The surface covered by the binder was mostly helical, a strip of aromatic and aliphatic side chains with charged residues along its edges. It belonged to the putative apoptosis inhibitor iap1 from Pulicidae, and the binder was a helical miniprotein of 94 residues.

Target sequence: MCAQADWLTESNKLRLKYVLKSERLRTFDKWPFSDESNCSAEKMADAGFYVPNTKQKDLVTCFLCNKELDGWEETDDPWEEHNNHSNKCLLAQSRRPFQDLKESDVPIMYETLFQEFLQEYQNAKHDKRKKDAEQKFDKFKKPSRRNK

Starting binder: SDDEDRAADEALFEIYQQTLANMLDSFATLRDKIRASDDPDLDEDGKRRRIRRLARRFKRAARRIKRKISRATELGDRPERFLRKIERRIDRLV

Structure prediction before any mutation:
């Protein structure tokens, strides 16, 4: 329980950090596509993506919906891929970078994000199964593979 | 256990504080965008009204978040005290 809560907090702090495009963009320093690419680092960051770790060069995650995508090609459109693979994500549906959202939508998205955080902590408090929660908590999230 | 529940409440409180801090930063950014707008239909009085309306929207959302954490935890008045700090900072930015 305590270790689970600490892990959730560190994970969720990263999601909040990556609300900022500048922070998302910094994660693309090893990104393999050029500025002229349809999936350039800049366009990926605009679409809400960041690179969660350096072990997979082209794996990205959306800060808002947590969807993971890999297998990018130079001609891929980040917004199309985001919406095709996570069509309930409000950012993907909007097709607007988070910093360009309508001003009235921004507080609503923070309410939504916090509700997800709250649900995670409530679930952790009520989990009566054996302490498998000490294992990797990422077992509920796996990258969606793009058919290529 | 009570100790595990208390630790979870503290962890959620940290994320609550960070969420509200991010909201404050977002408000400041949006306020600056409104101030910098060259929309011919938006004069200085209109800009001020829009910023005040936005501040109210942010404060309302932050209070809803505070109600959620207060209802779900045993943190006493700590979420309210932090919310008031954030609300004052929003007001100073207006």
């Amino acid at each position: 329980m305590c270790a689970q809560a600490d892990w959730l907090t560190e994970s969720n702090k990263l999601r909040l950090k990556y609300v900022l495009k500048s922070e998302r963009l910094r994660t693309f320093d090893k990104w393999p596509f050029s500025d002229e690419s349809n999936c350039s680092a800049e366009k990926m960051a605009d679409a809400g993506f960041y690179v969660p770790n350096t072990k997979q060069k082209d794996l990205v995650t959306c800060f808002l919906c947590n969807k993971e995508l890999d297998g990018w090609e130079e001609t891929d459109d980040p917004w199309e891929e985001h919406n095709n693979h996570s069509n309930k994500c409000l950012l993907a549906q909007s097709r607007r970078p988070f910093q360009d959202l309508k001003e009235s939508d921004v507080p609503i998205m923070y309410e939504t994000l916090f509700q997800e955080f709250l649900q995670e902590y409530q679930n952790a408090k009520h989990d009566k199964r054996k302490k498998d929660a000490e294992q990797k908590f990422d077992k509920f999230k796996k990258p969606s593979r793009r058919n290529k | 256990s009570d100790d595990e529940d208390r630790a979870a409440d503290e962890a959620l409180f940290e994320i609550y504080q960070q969420t509200l801090a991010n909201m404050l930063d977002s408000f400041a950014t949006l306020r600056d965008k409104i101030r910098a707008s060259d929309d011919p239909d938006l004069d200085e009085d209109g800009k001020r009204r829009r910023i005040r309306r936005l501040a109210r929207r942010f404060k309302r959302a932050a209070r809803r978040i505070k109600r959620k954490i207060s209802r779900a935890t045993e943190l006493g008045d700590r979420p309210e005290r932090f919310l008031r700090k954030i609300e004052r900072r929003i007001d100073r930015l207006v």

None of these binders was made or assayed; structures and outcomes alike were computed. Each candidate added mutations to the incumbent, the best binder so far, and they were carried forward only if it became the new incumbent.

The first candidate put Y to F at position 16, R to M at 57 and I to Q at 65 on the binder: predicted binding went up, and it became the incumbent. The new side chains kept the old target partners: F114 for position 16, S104 for 57, and E111 and F114 for 65. The contacts did not explain the gain.

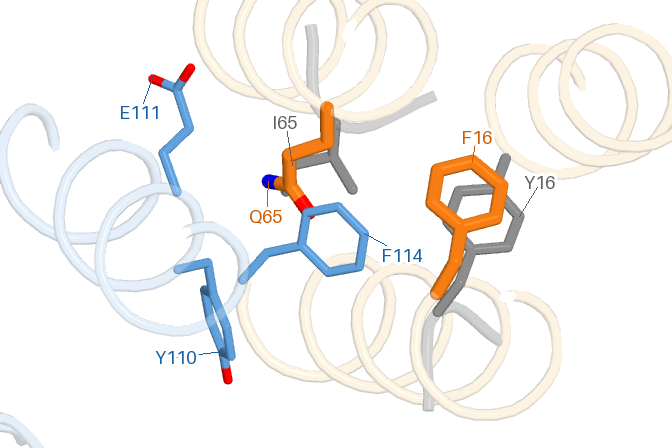
I to Q at 65 and Y to F at 16 near target Y110, E111 and F114, with old side chains gray, new ones orange and target residues blue. Here and below, any dashes link polar atoms that lie close in one sampled model; the discussion ignores those that don't recur across predictions.

When I to Y at position 34, R to H at 53, M to L at 57 and I to V at 69 were introduced, predicted binding weakened. The mutated positions lost no contacts, but binder R50 lost its salt bridge to target E103, a possible indirect cost.

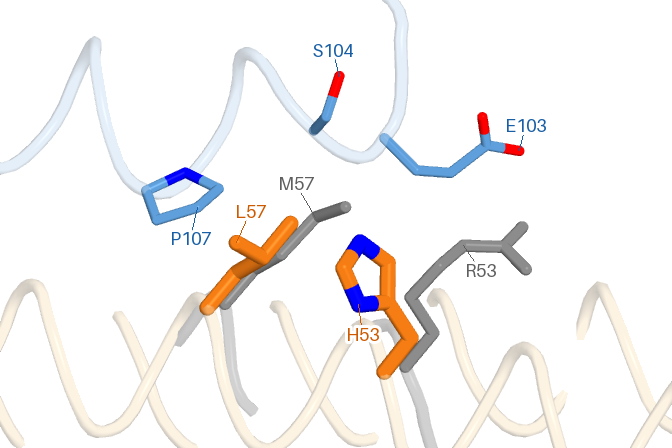
M to L at 57 and R to H at 53, with target E103, S104 and P107.

Swapped into the incumbent, L to K at position 12, K to N at 33, and R to L at both 50 and 64 severely impaired modelled binding. Binder L12 had nestled against target F114, L118 and Y121, whereas lysine found no lasting partner, probably because its charge was costly to bury. Salt bridges to target E103 and E111 also vanished, and the binder docked differently.

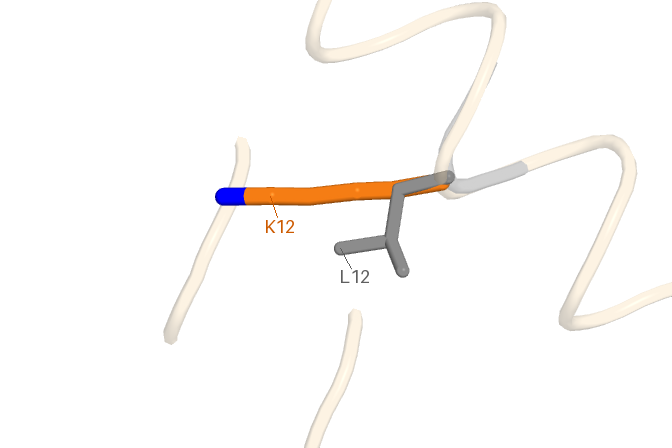
L to K at 12, with the old binder laid onto the new pose.

E to A at position 4, F to D at 16 and R to L at 50 greatly weakened predicted affinity. Positions 4 and 50 gave up salt bridges to target K128 and E103. Binder D16 still met target F114, but a carboxylate was presumably a poor neighbor for that nonpolar ring.

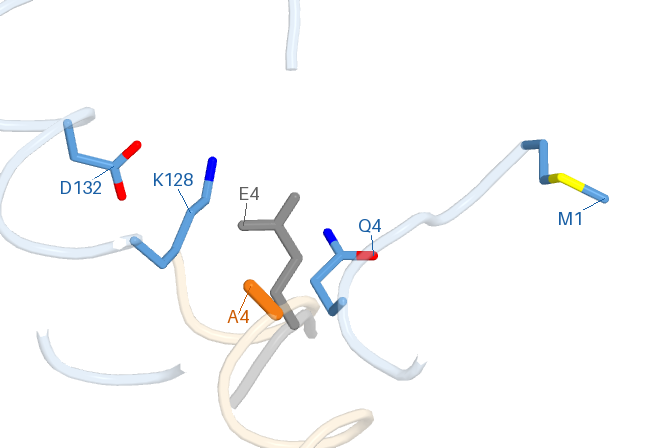
E to A at 4, with target Q4, K128 and D132.

With A to Q at position 11, I to V at 15 and S to H at 26 in place, computed binding was stronger, and this candidate became the incumbent. Position 11 left target Y121 for W7 and L8, hydrogen bonding to W7, while binder V15 lay against target L8, L16, F114 and F117. Binder H26 preserved serine's hydrogen bond to target Y110, and its larger ring also reached F98 and V106. Any of these could have contributed.

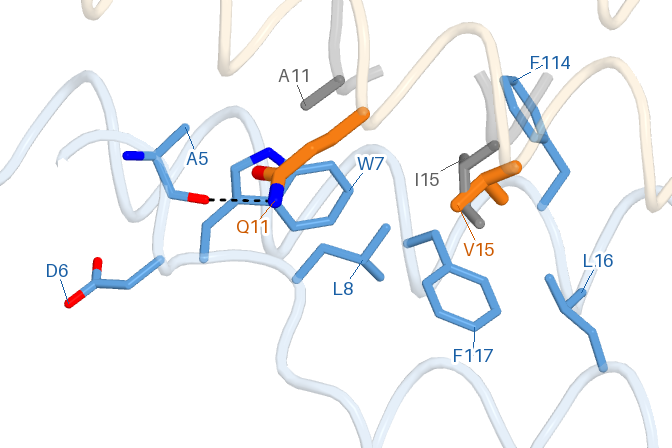
I to V at 15 and A to Q at 11, with target W7, L8, L16, F114 and F117.

For E to Y at position 4, A to F at 61 and A to E at 72, the predicted verdict was no real change, so the incumbent stayed. Binder E72 gained a hydrogen bond to target Q122, perhaps offsetting the salt bridge lost between position 4 and target K128. Binder F61 reached only alanine's old partners.

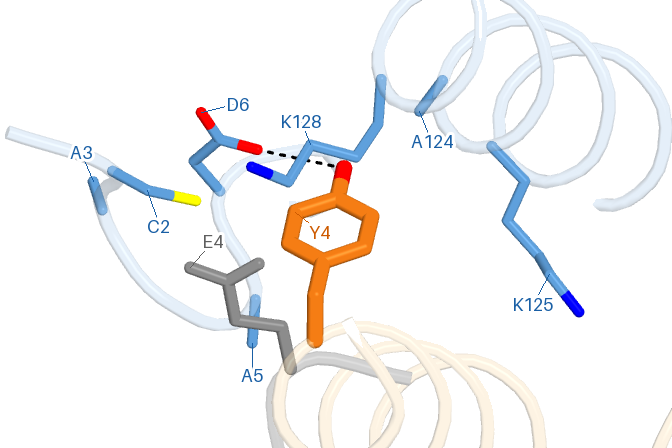
E to Y at 4, with target K125 and K128.

Next came H to W at position 26, R to Y at 50 and A to N at 61: predicted binding went down. Binder W26 lost contact with target F98 and Y110, and binder Y50 offered target E103 a hydrogen bond in place of a salt bridge. New hydrogen bonds from binder N61 to target P107 and E111 apparently did not compensate.

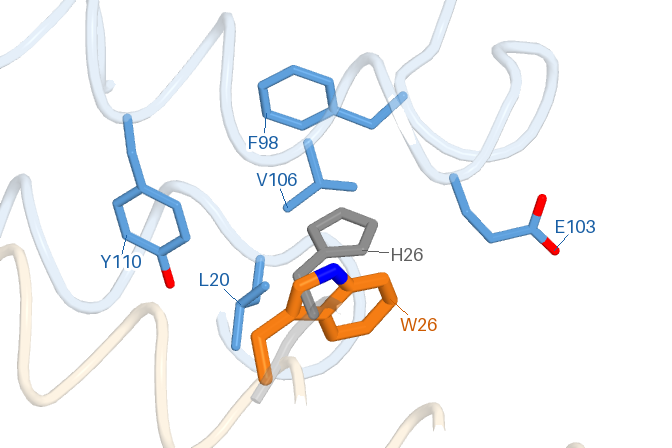
H to W at 26, with target L20, F98, V106 and Y110.

When H to F at position 26, K to S at 33, L to F at 54 and A to R at 61 were introduced, modelled binding weakened sharply. Binder F26 retained target F98 and V106 but lost Y110, its ring having no nitrogen for hydrogen bonding. Binder R61 paired with target E111, while binder R50 lost its bridge to target E103.

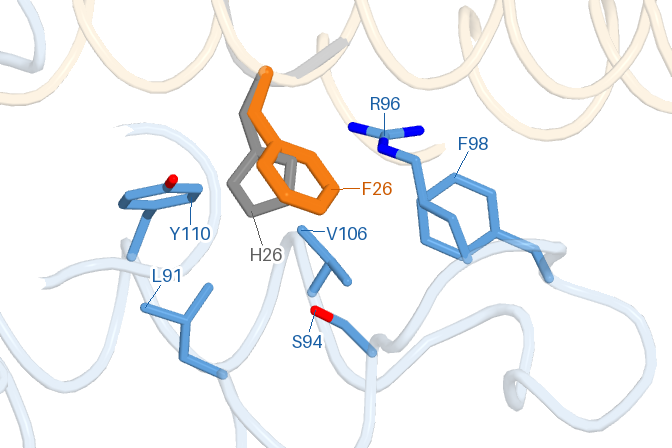
H to F at 26, with target F98, V106 and Y110 and the old binder laid onto the new pose.

Swapped in together, A to I at position 7, T to I at 19, N to L at 22 and L to A at 54 boosted predicted binding, giving a new incumbent. Where binder T19 had rested on target Y110, isoleucine also reached L16, L113 and F114. Position 22 traded a hydrogen bond to the backbone of target L16 for contact with V19. Fuller coverage of this nonpolar patch probably helped, since contacts at 7 and 54 changed little.

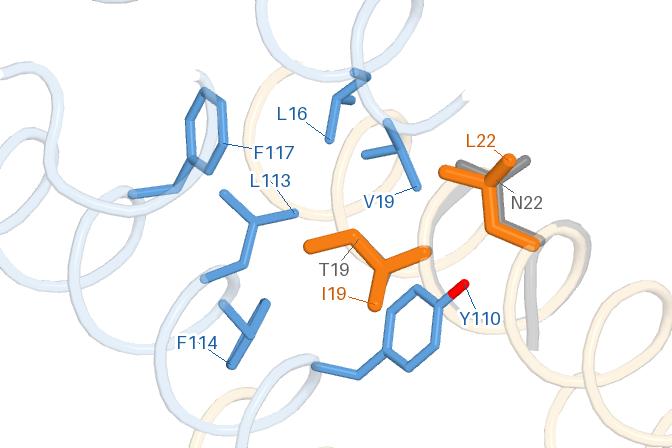
T to I at 19 and N to L at 22, with target L16, V19, Y110, L113 and F114.

L to P at position 12, L to K at 30 and F to R at 58 cut expected affinity drastically. The binder shifted, position 12 left its hydrophobic cluster, and positions 30 and 58 let go of target E103, V106 and P107. Proline may have distorted the first helix, and arginine was probably ill suited to phenylalanine's nonpolar site.

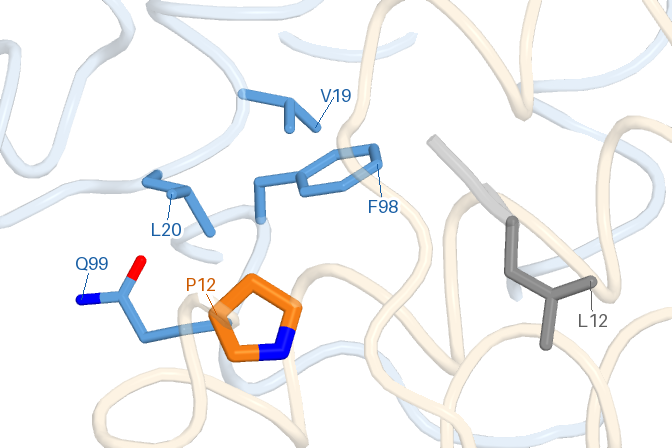
L to P at 12, with target F98 and Q99 and the old binder laid onto the new pose.

With Q to T at position 11, H to F at 26 and Q to F at 65 in place, computed binding was weaker than the incumbent's. Binder T11 hydrogen bonded to target A5 instead of D6 and W7. Although binder F65 reached target Y110, position 26 again lost its hydrogen bond there, and binder L12 slipped off target F114. Either loss could have mattered.

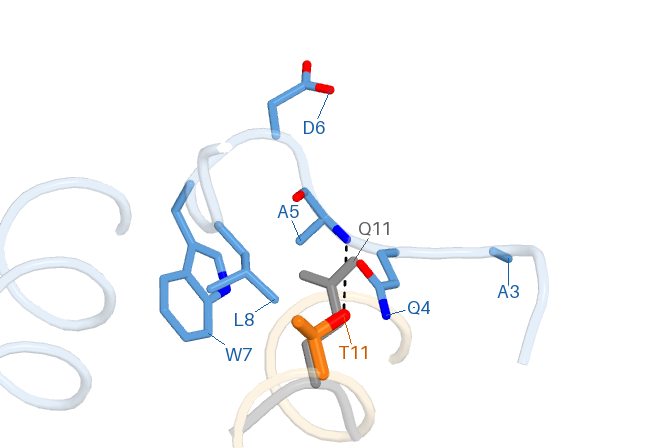
Q to T at 11, with target A5, D6, W7 and L8.

The verdict on Q to H at position 18, F to I at 58, R to K at 64 and A to S at 72 was essentially unchanged predicted binding, and the incumbent stood. Binder K64 conserved the salt bridge to target E111, and position 72 bonded to target Y121 through its backbone, as before. Binder I58 only grazed target P107, with no evident net cost.

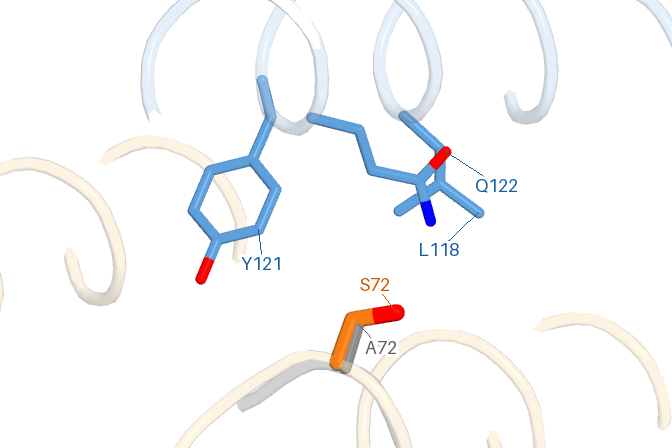
A to S at 72, with target L118, Y121 and Q122.

Another candidate carried E to R at position 14, F to Y at 16, H to A at 26 and F to I at 58: predicted binding fell. Binder A26 still touched target Y110 but lost the hydrogen bond, along with contact to F98 and V106. Isoleucine at 58 had just been tolerated, so position 26 was a likelier cause, though tyrosine at 16 could have contributed.

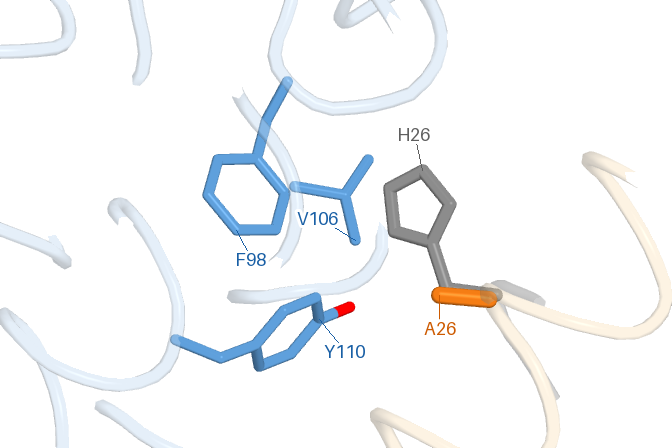
H to A at 26, with target F98, V106 and Y110.

When L to H at position 12, L to G at 22, L to Y at 30 and R to T at 64 entered the incumbent, modelled binding was greatly weakened. The more polar binder H12 lost target F114, and the other mutated positions hardly reached the target, forfeiting the salt bridge to its E111. Glycine may also have loosened the helix.

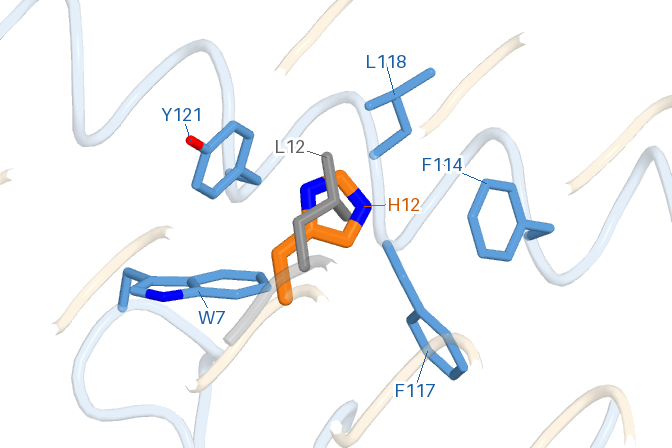
L to H at 12, with target W7, F114, L118 and Y121.

Swapped in, I to E at position 7, Q to A at 11 and Q to I at 65 scarcely altered predicted binding and were not kept. Binder A11 stayed against target W7 without glutamine's hydrogen bonds, suggesting that those were dispensable. Binder I65 retained target E111 and F114.

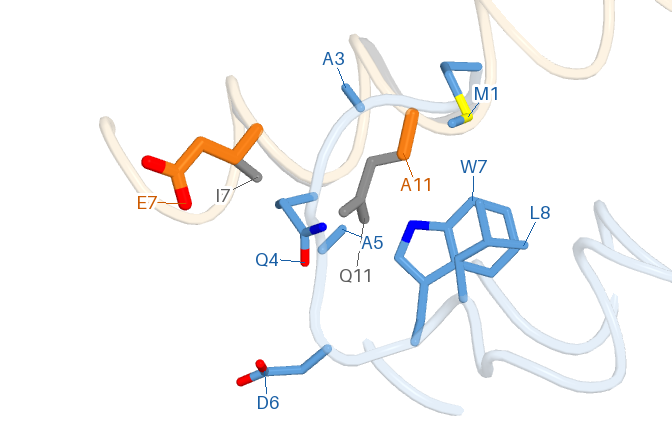
Q to A at 11 and I to E at 7, with target A5, D6, W7 and L8.

S to L at position 1, E to F at 4, Q to I at 11 and K to R at 33 left expected affinity about as it was, and the incumbent remained. Positions 4 and 33 exchanged salt bridges to target K128 and D100 for broader packing and more hydrogen bonds to the target backbone, respectively, perhaps an even trade.

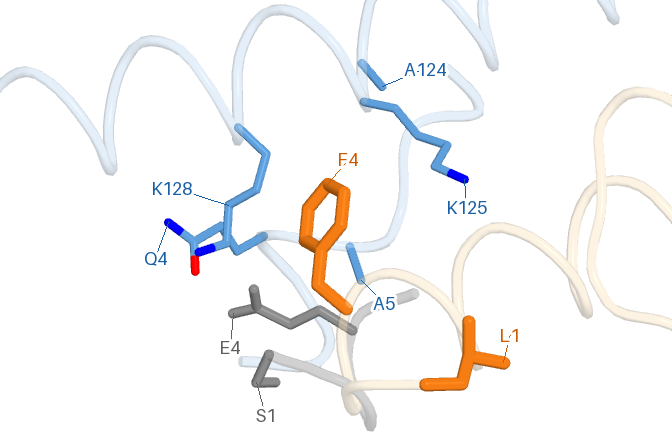
E to F at 4 and S to L at 1, with target A5, K125 and K128.

With Q to A at position 11, Q to E at 18 and L to S at 22 in place, computed binding about matched that of the incumbent, which was retained. Binder E18 still lay on target L16, and binder S22 kept target Y110 while losing V19. Leucine at 22 thus seemed inessential.

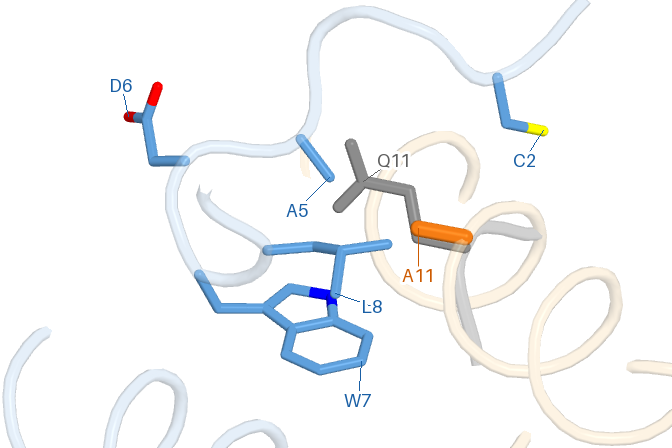
Q to A at 11, with target D6, W7 and L8.

For Q to M at position 11, T to S at 29 and Q to I at 65, the predicted verdict was no appreciable change, and none was adopted. Binder M11 covered target A5, W7 and L8 without hydrogen bonds, position 29 stayed off the interface, and position 65 kept its partners.

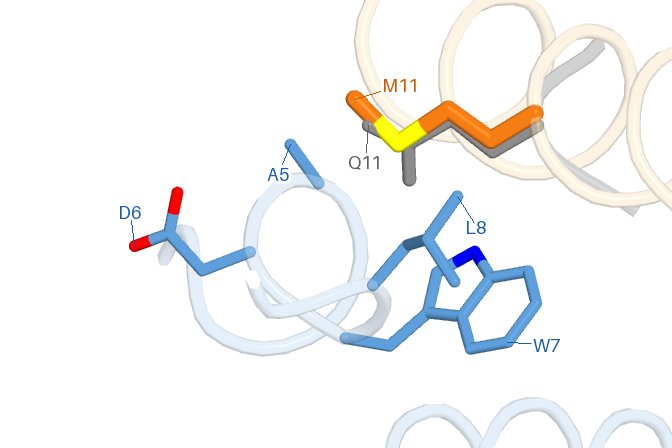
Q to M at 11, with target A5, D6, W7 and L8.

The best design overall was the ninth candidate, predicted to bind far better than the start, with a confidently modelled interface. Its accumulated mutations gave it I7, Q11, V15, F16, I19, L22, H26, A54, M57 and Q65.

Final binder: SDDEDRIADEQLFEVFQQILALMLDHFATLRDKIRASDDPDLDEDGKRRRIRRAARMFKRAARRQKRKISRATELGDRPERFLRKIERRIDRLV

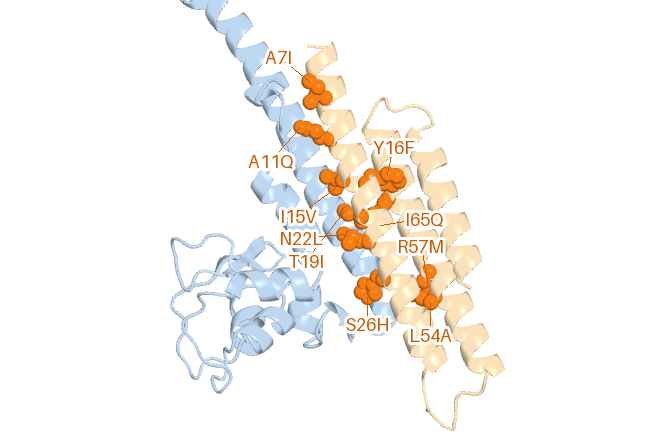
The final complex, with the target pale blue, the binder pale orange and side chains that differ from the start as orange spheres.

Because mutations always came in groups, the preferences at single positions were inferences. The predictions favored a nonpolar face on the binder's first helix: leucine at 12 against target W7, F114, L118 and Y121, aliphatic residues at 15 and 19 around target L16, and an aromatic ring at 16 beside target F114. At 26 they favored histidine, which both packed against target F98 and V106 and hydrogen bonded to Y110. On the second helix they favored positive charges at 50 and 64, opposite target E103 and E111.

Binder positions 11 and 65 accepted both polar and aliphatic side chains. The predictions disfavored candidates that put a charged or polar residue or proline at 12, placed aspartate at 16, gave up the hydrogen bond at 26, or removed the salt bridges from 50 and 64.